Scientist: This site on Xtp3-transactivated protein a sets greasy patches beside a run of glutamates, with arginines and histidines on the flanks. How does a minibinder cover the hydrocarbon while satisfying those polar groups?

Target: MQKTKKEFDKKRGWDRHRASNVFVHLVEELGEIGRHINYEEGYKEKGKNSPDINRKELEREFAQTLMLLLQLANHYEVDLQSAFAGELKIMEKRFQK

Starting binder: GEAERRLRRKLNVFMDLLHDSKQARQAGDADARGRVVERLIVSANAVIAEARRQGLTRLRDFLIAVRSALLDLRAQYNAGDPLYRASVGSQ

The predicted pose of the binder on its target:
Amino acid sequence: MQKTKKEFDKKRGWDRHRASNVFVHLVEELGEIGRHINYEEGYKEKGKNSPDINRKELEREFAQTLMLLLQLANHYEVDLQSAFAGELKIMEKRFQK
Amino acid sequence: GEAERRLRRKLNVFMDLLHDSKQARQAGDADARGRVVERLIVSANAVIAEARRQGLTRLRDFLIAVRSALLDLRAQYNAGDPLYRASVGSQ
């Protein structure tokens, strides 16, 4: 996934966007997921800015969040596969049994 | 409690503005997004102040980082930075 997104962005010059711009985009997507949570758990009343949220929209918002996180990881040259494996080892030691 | 409801109301305003910012970005409307970014900064300040009053240090620090990125976006917009306009149409 990370390599595919890197090639996609490179073809479009999106790899040259400022990290702050990409971070704001990521926060916007996390906000959409947060809106789903708020409505499902009853923390927010329905209104003008609370459209009926369907499964396809939720799937797109998770995908957009992932793609922006991949873009940030690529910006900082973070190998997410290696980082994830390393974090699992740390967690296994911390939460044994 | 009253403090929790006050924080939630301020966070909901902020998230509504995040939604408006995304809508302007998806529409390719750099000027509309610039106007929403200004409102986001104002709303972020309100949530930061509330988080500080309640001793919510991690939330405060996160929102300060978000505000810093929003201030950079505002500076790009105000300067006519072509990277700002390109990023509006990117995703």

Colleague: It lays helix 1 along target E28, E29 and E32, and helix 3 across target F23 and V24. All the structures and binding effects here are computed, so however plausible, none is a measurement.

Scientist: Binder R33, in helix 2, forms a salt bridge with target E28 and a hydrogen bond with target H25. Is the binder improved by R33→Y?

Colleague: It appears so in the predictions, and this becomes the baseline. The tyrosine hydrogen-bonds to E28 and lies against it, while binder Q91 gains hydrogen bonds to target H25 and Q64. Covering the glutamate may be worth more here than pairing with its charge.

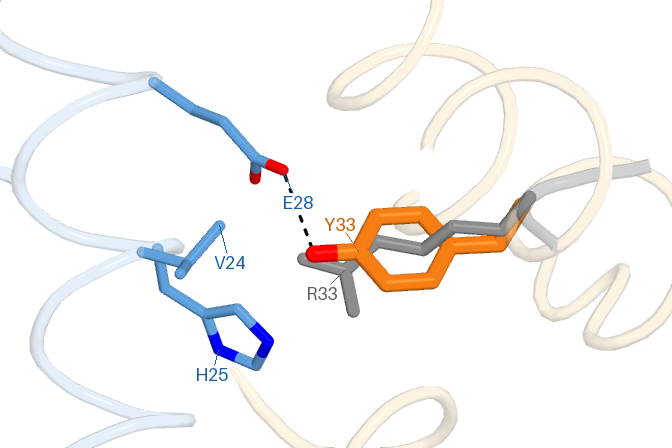
R33→Y beside target V24, H25 and E28, with the old side chain gray, the new one orange and the target blue. The close-ups each come from a single predicted structure, whose polar contacts are dashed; some don't hold up in repeat predictions, and the text doesn't count them.

Scientist: Binder S21 hydrogen-bonds to target E28, V66 rests on target F23 and V27, and A69 grazes the surface around target S20. Explain what S21→H/V66→L/A69→V does.

Colleague: It impairs predicted binding. The histidine keeps the E28 bond and the valine meets S20, but the leucine loses F23, and binder L73 and S87 loosen from target N21. Added bulk may shift the fit, though no swap is isolated.

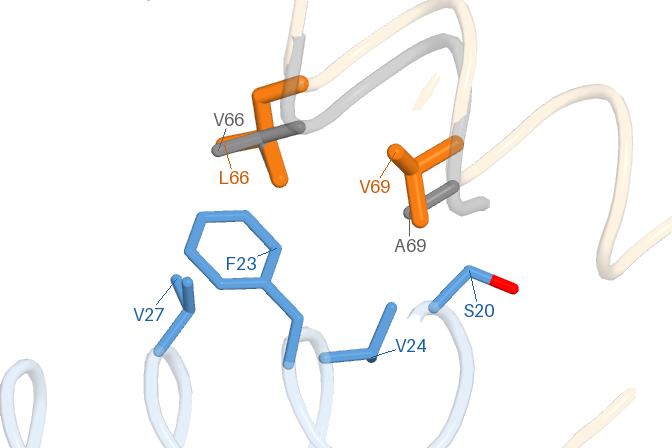
V66→L and A69→V with target S20, F23, V24 and V27.

Scientist: Binder Y33 holds target E28, while R53 and D61 have no lasting target contact. Say whether Y33→R/R53→A/D61→E raises binding.

Colleague: It doesn't; it lowers predicted binding. The arginine regains its original partners, and binder Q91 loses its new hydrogen bonds. That fits a preference for tyrosine, although the other swaps could contribute.

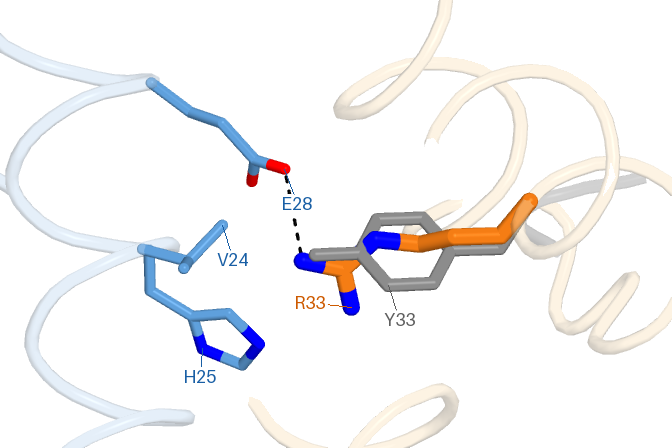
Y33→R with target V24, H25 and E28.

Scientist: Binder R8 skims target N38, D72 bonds to target R18 and S20, and S87 sits against target H17 and N21, hydrogen-bonding to the latter. Is binding lower or higher after R8→Y/D72→Y/S87→N?

Colleague: Much lower, by prediction. Y8 finds no partner, Y72 reaches R18 but cannot form a salt bridge, and N87 loses both H17 and the N21 hydrogen bond. Weakening these neighboring polar contacts together probably matters.

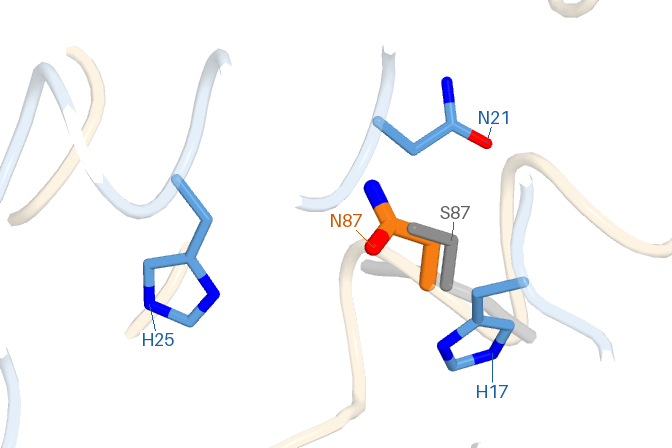
S87→N with target H17, N21 and H25.

Scientist: Binder H19 hydrogen-bonds to target E32 and leans on target R35, Q23 has no regular partner, and S87 bonds to target N21. Is the binder improved by H19→R/Q23→R/S87→L?

Colleague: It appears not; modelled binding worsens sharply. R19 gives up E32 and brings positive charge near R35. L87 reaches target H25 but loses the hydrogen bond, and binder L73 slips off target N21 and V24. Repulsion, crowding or both could be responsible.

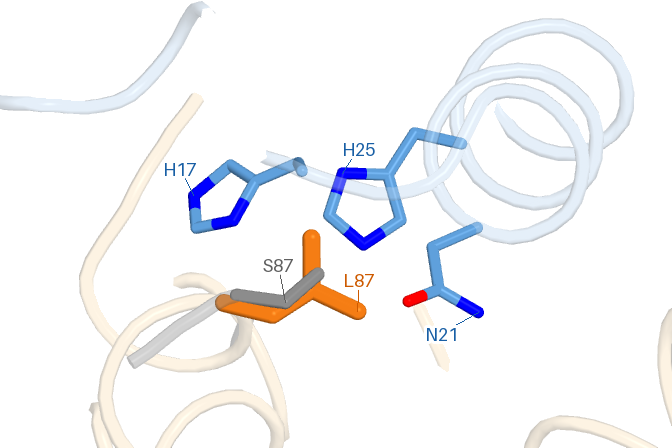
S87→L with target H17, N21 and H25.

Scientist: Binder D72, in helix 3, has a salt bridge to target R18 and a hydrogen bond to target S20. Explain what D72→E does.

Colleague: It leaves predicted binding essentially unchanged, so the baseline keeps aspartate. Glutamate retains the salt bridge and lies along R18, perhaps offsetting the lost S20 bond.

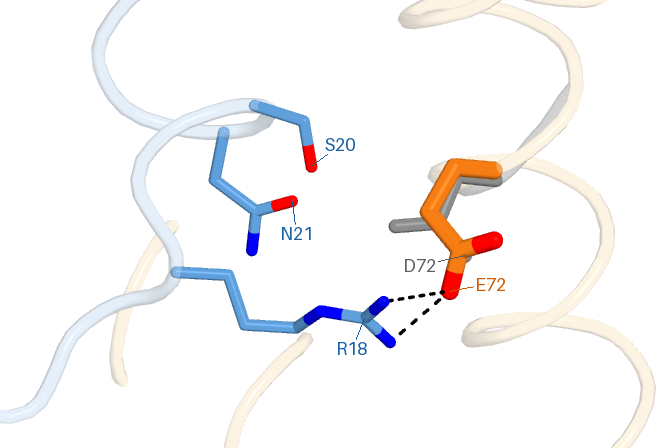
D72→E with target R18, S20 and N21.

Scientist: Binder V36 and S68 make no consistent target contact, and A86, in helix 4, just brushes target H17. Say whether V36→A/S68→A/A86→S raises binding.

Colleague: It does in the model, and all three swaps join the baseline. S86 hydrogen-bonds to H17, and binder D72 settles against target S20. The alanines stay off the target but may favor their helices, so the serine cannot take sole credit.

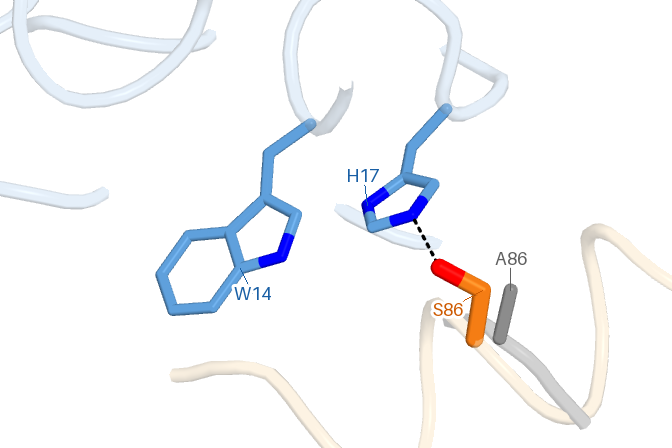
A86→S with target W14 and H17.

Scientist: Binder A65, in helix 3, is only just within reach of target F23. Is binding lower or higher after A65→W?

Colleague: Lower, the prediction says. The tryptophan gains no real hold on F23, while binder A69 and D72 lose their snug fit against target S20. A larger side chain here may nudge the helix out of place.

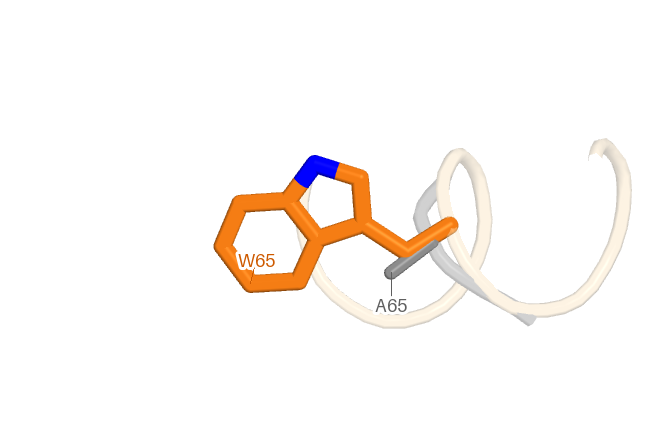
A65→W, with no target residue close enough to be drawn.

Scientist: Binder R8, early in helix 1, has no stable target contact in this baseline. Is the binder improved by R8→F?

Colleague: It appears not; predicted binding hardly changes, and arginine stays. The ring meets target Y43, but this peripheral contact seems to add little.

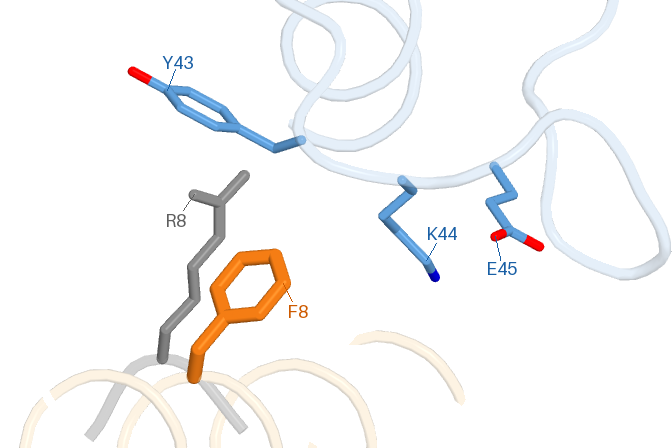
R8→F with target Y43, K44 and E45.

Scientist: Binder R25 lies against target H25 and pairs with target E28 and E29. Y33 also holds E28, and the terminal Q91 touches target L68. Explain what R25→Y/Y33→I/Q91→N does.

Colleague: It severely impairs predicted binding. The model cannot place this variant reliably, so there are no new contacts to trust. Removing both the arginine's charge and the tyrosine's hydroxyl plausibly leaves the glutamates short of partners.

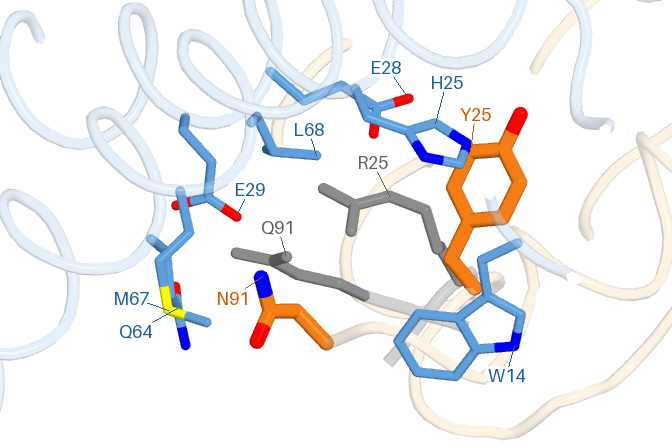
Q91→N and R25→Y laid onto the earlier design's pose, with target W14, H25, E28, E29, Q64, M67 and L68.

Scientist: Binder S87 nestles against target H17 and N21 and hydrogen-bonds to N21. Say whether S87→H alone raises binding.

Colleague: It doesn't; it lowers predicted binding greatly. Histidine still touches both residues and bonds to the N21 backbone, but elsewhere binder R25 loses its salt bridge to target E29, and Y33 and D72 fit less closely. The spot probably needs something small, consistent with the asparagine and leucine variants.

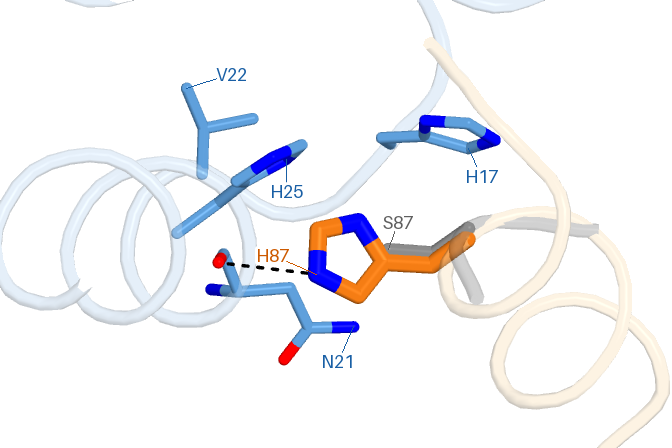
S87→H with target H17, N21, V22 and H25.

Scientist: Binder R25 pairs with target E28 and E29, A69 rests on target S20, and D72 bonds to target R18 and S20. Is binding lower or higher after R25→E/A69→E/D72→G?

Colleague: Far lower in the prediction, with no dependable bound arrangement. E25 would face like charges, E69 would put a charge at a close contact, and G72 cannot pair with R18. Any of these could hurt.

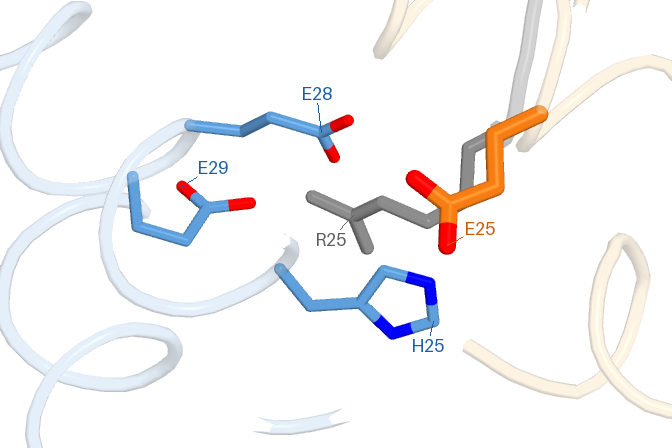
R25→E with target H25, E28 and E29.

Scientist: Binder S21, in helix 1, hydrogen-bonds to target E28. Is the binder improved by S21→R?

Colleague: It appears not; computed binding worsens greatly. Arginine does form a salt bridge with E28, but binder Y33 loses its hydrogen bond there, and binder K22 loses its bond to target Q64. A long side chain seems to disturb the existing network, so opposite charge alone is not enough.

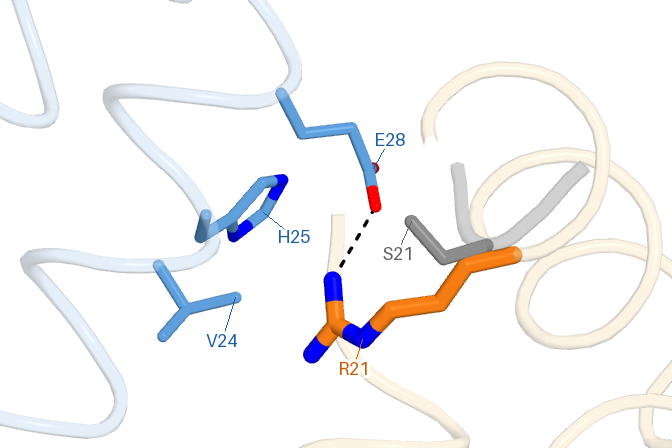
S21→R with target V24, H25 and E28.

Scientist: Binder Q91, at the chain's end, touches target L68. Explain what Q91→M does.

Colleague: It leaves modelled binding about the same, and glutamine stays. Methionine spreads across target W14, Q64, M67 and L68, and its backbone bonds to target H25. Those contacts don't explain the flat result, though a mobile terminus may gain little from them.

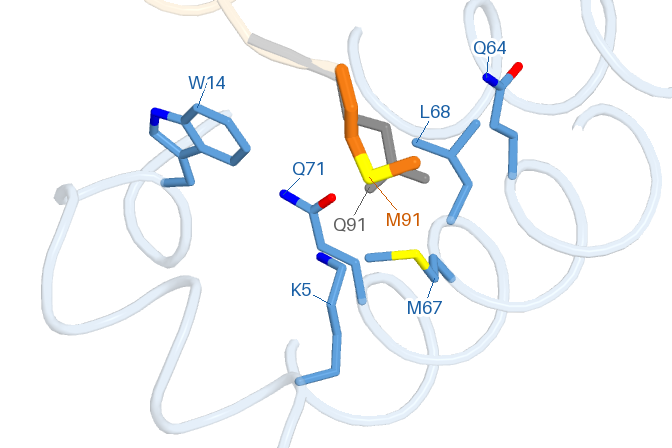
Q91→M with target K5, W14, Q64, M67, L68 and Q71.

Scientist: Binder L73, in helix 3, covers target N21 and V24. Say whether L73→M raises binding.

Colleague: It doesn't; predicted binding is flat, so leucine remains. Methionine covers the same residues, suggesting that either medium-sized nonpolar side chain will serve.

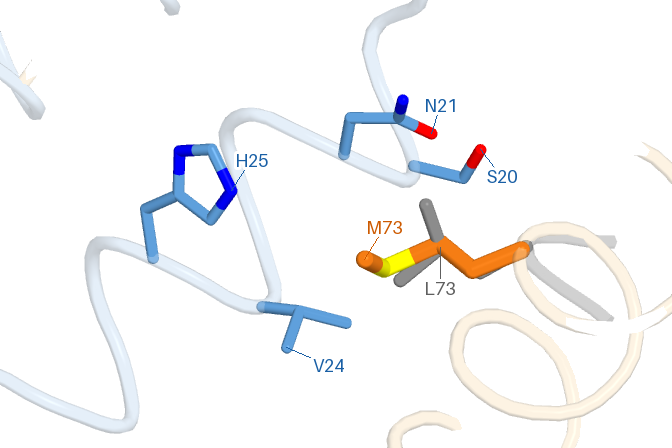
L73→M with target S20, N21, V24 and H25.

Scientist: Binder R8 has no firm partner, L18 lies over target V27 and E28, and F62 grazes target F23. Is binding lower or higher after R8→F/L18→A/F62→G?

Colleague: It is predicted to be much lower. A18 loses V27, and neither F8 nor G62 holds the target. Since R8→F alone is neutral, the likelier causes are lost hydrophobic cover at 18 and a glycine weakening helix 3.

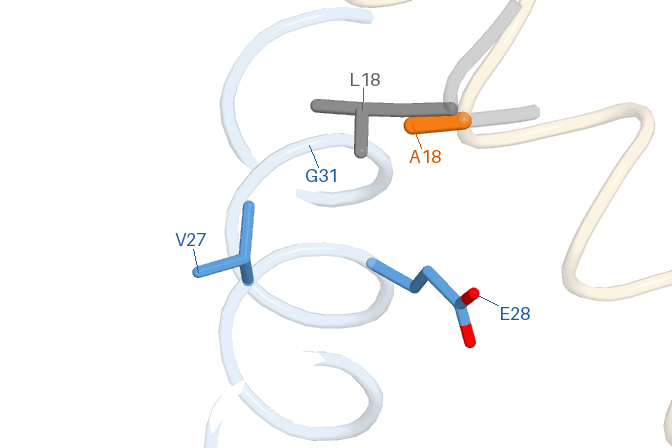
L18→A with target V27, E28 and G31.

Scientist: Binder M15 lies over target G31 and G34, L18 covers target V27 and E28, and A65 skims target F23. Is the binder improved by M15→E/L18→M/A65→V?

Colleague: It appears not; expected binding worsens. E15 trades the glycines for bonds to target R35, N38 and K44, M18 keeps the leucine's contacts, and V65 reaches F23. Yet binder A69 and D72 loosen from target S20, as with tryptophan at 65. That shift, or uncovering the glycines, may outweigh the new bonds.

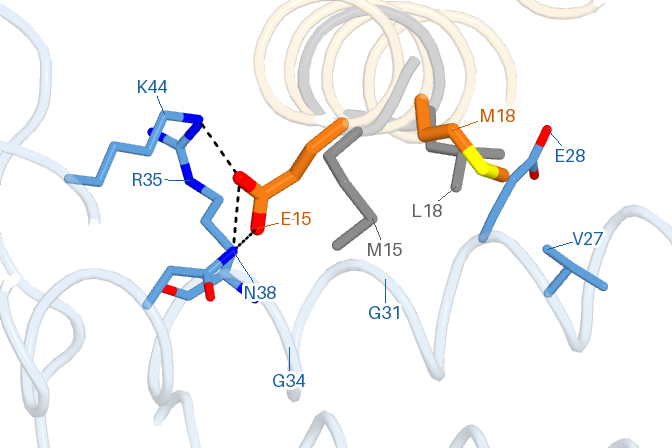
M15→E and L18→M with target V27, E28, G31, G34, R35, N38 and K44.

Scientist: Binder K22 lies along target E29 and E32, with a salt bridge to E29 and a hydrogen bond to target Q64. Explain what K22→Q does.

Colleague: It impairs predicted binding. Glutamine touches target E28 and E32 but makes neither bond, and binder R25 also loses its bridge to E29. This acidic patch apparently suits lysine's charge and reach.

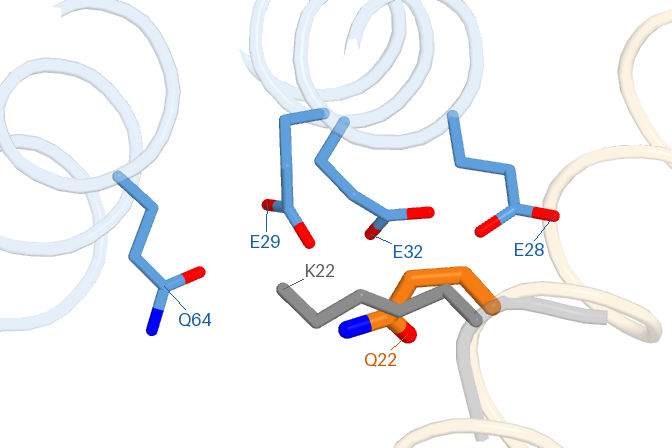
K22→Q with target E28, E29, E32 and Q64.

Scientist: Which design comes out best overall?

Colleague: The one carrying R33→Y/V36→A/S68→A/A86→S. It is predicted to bind far better than the start, with a confidently modelled interface.

Final binder: GEAERRLRRKLNVFMDLLHDSKQARQAGDADAYGRAVERLIVSANAVIAEARRQGLTRLRDFLIAVRAALLDLRAQYNAGDPLYRSSVGSQ

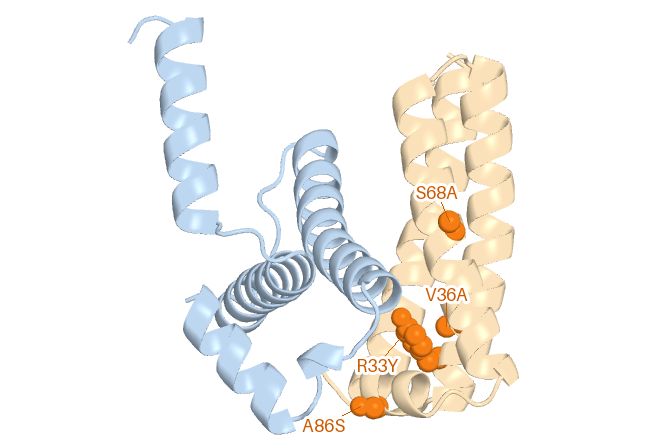
The final complex, with the target pale blue, the binder pale orange and side chains that differ from the start as orange spheres.

Scientist: So what does this target want from a binder?

Colleague: At target E28 and E29, the predictions favor positive charge from binder K22 and R25, with small S21 and aromatic Y33 hydrogen-bonding to E28. They favor nonpolar cover from binder M15, L18, V66, L70 and leucine or methionine at 73, over the target surface from F23 to G34. On the flanks, they favor binder H19 between target E32 and R35, an acid at 72 for target R18, and serines at 86 and 87 for target H17 and N21. Several of these preferences rest only on combined swaps or modelled contacts.

The predictions argue against bulk at binder 21, 65 and 87, against removing charge at the acidic patch, and probably against placing like charges face to face. Extra contacts at binder 8 or 91 bring no predicted gain, and a new bond seems useful only when the surrounding fit survives.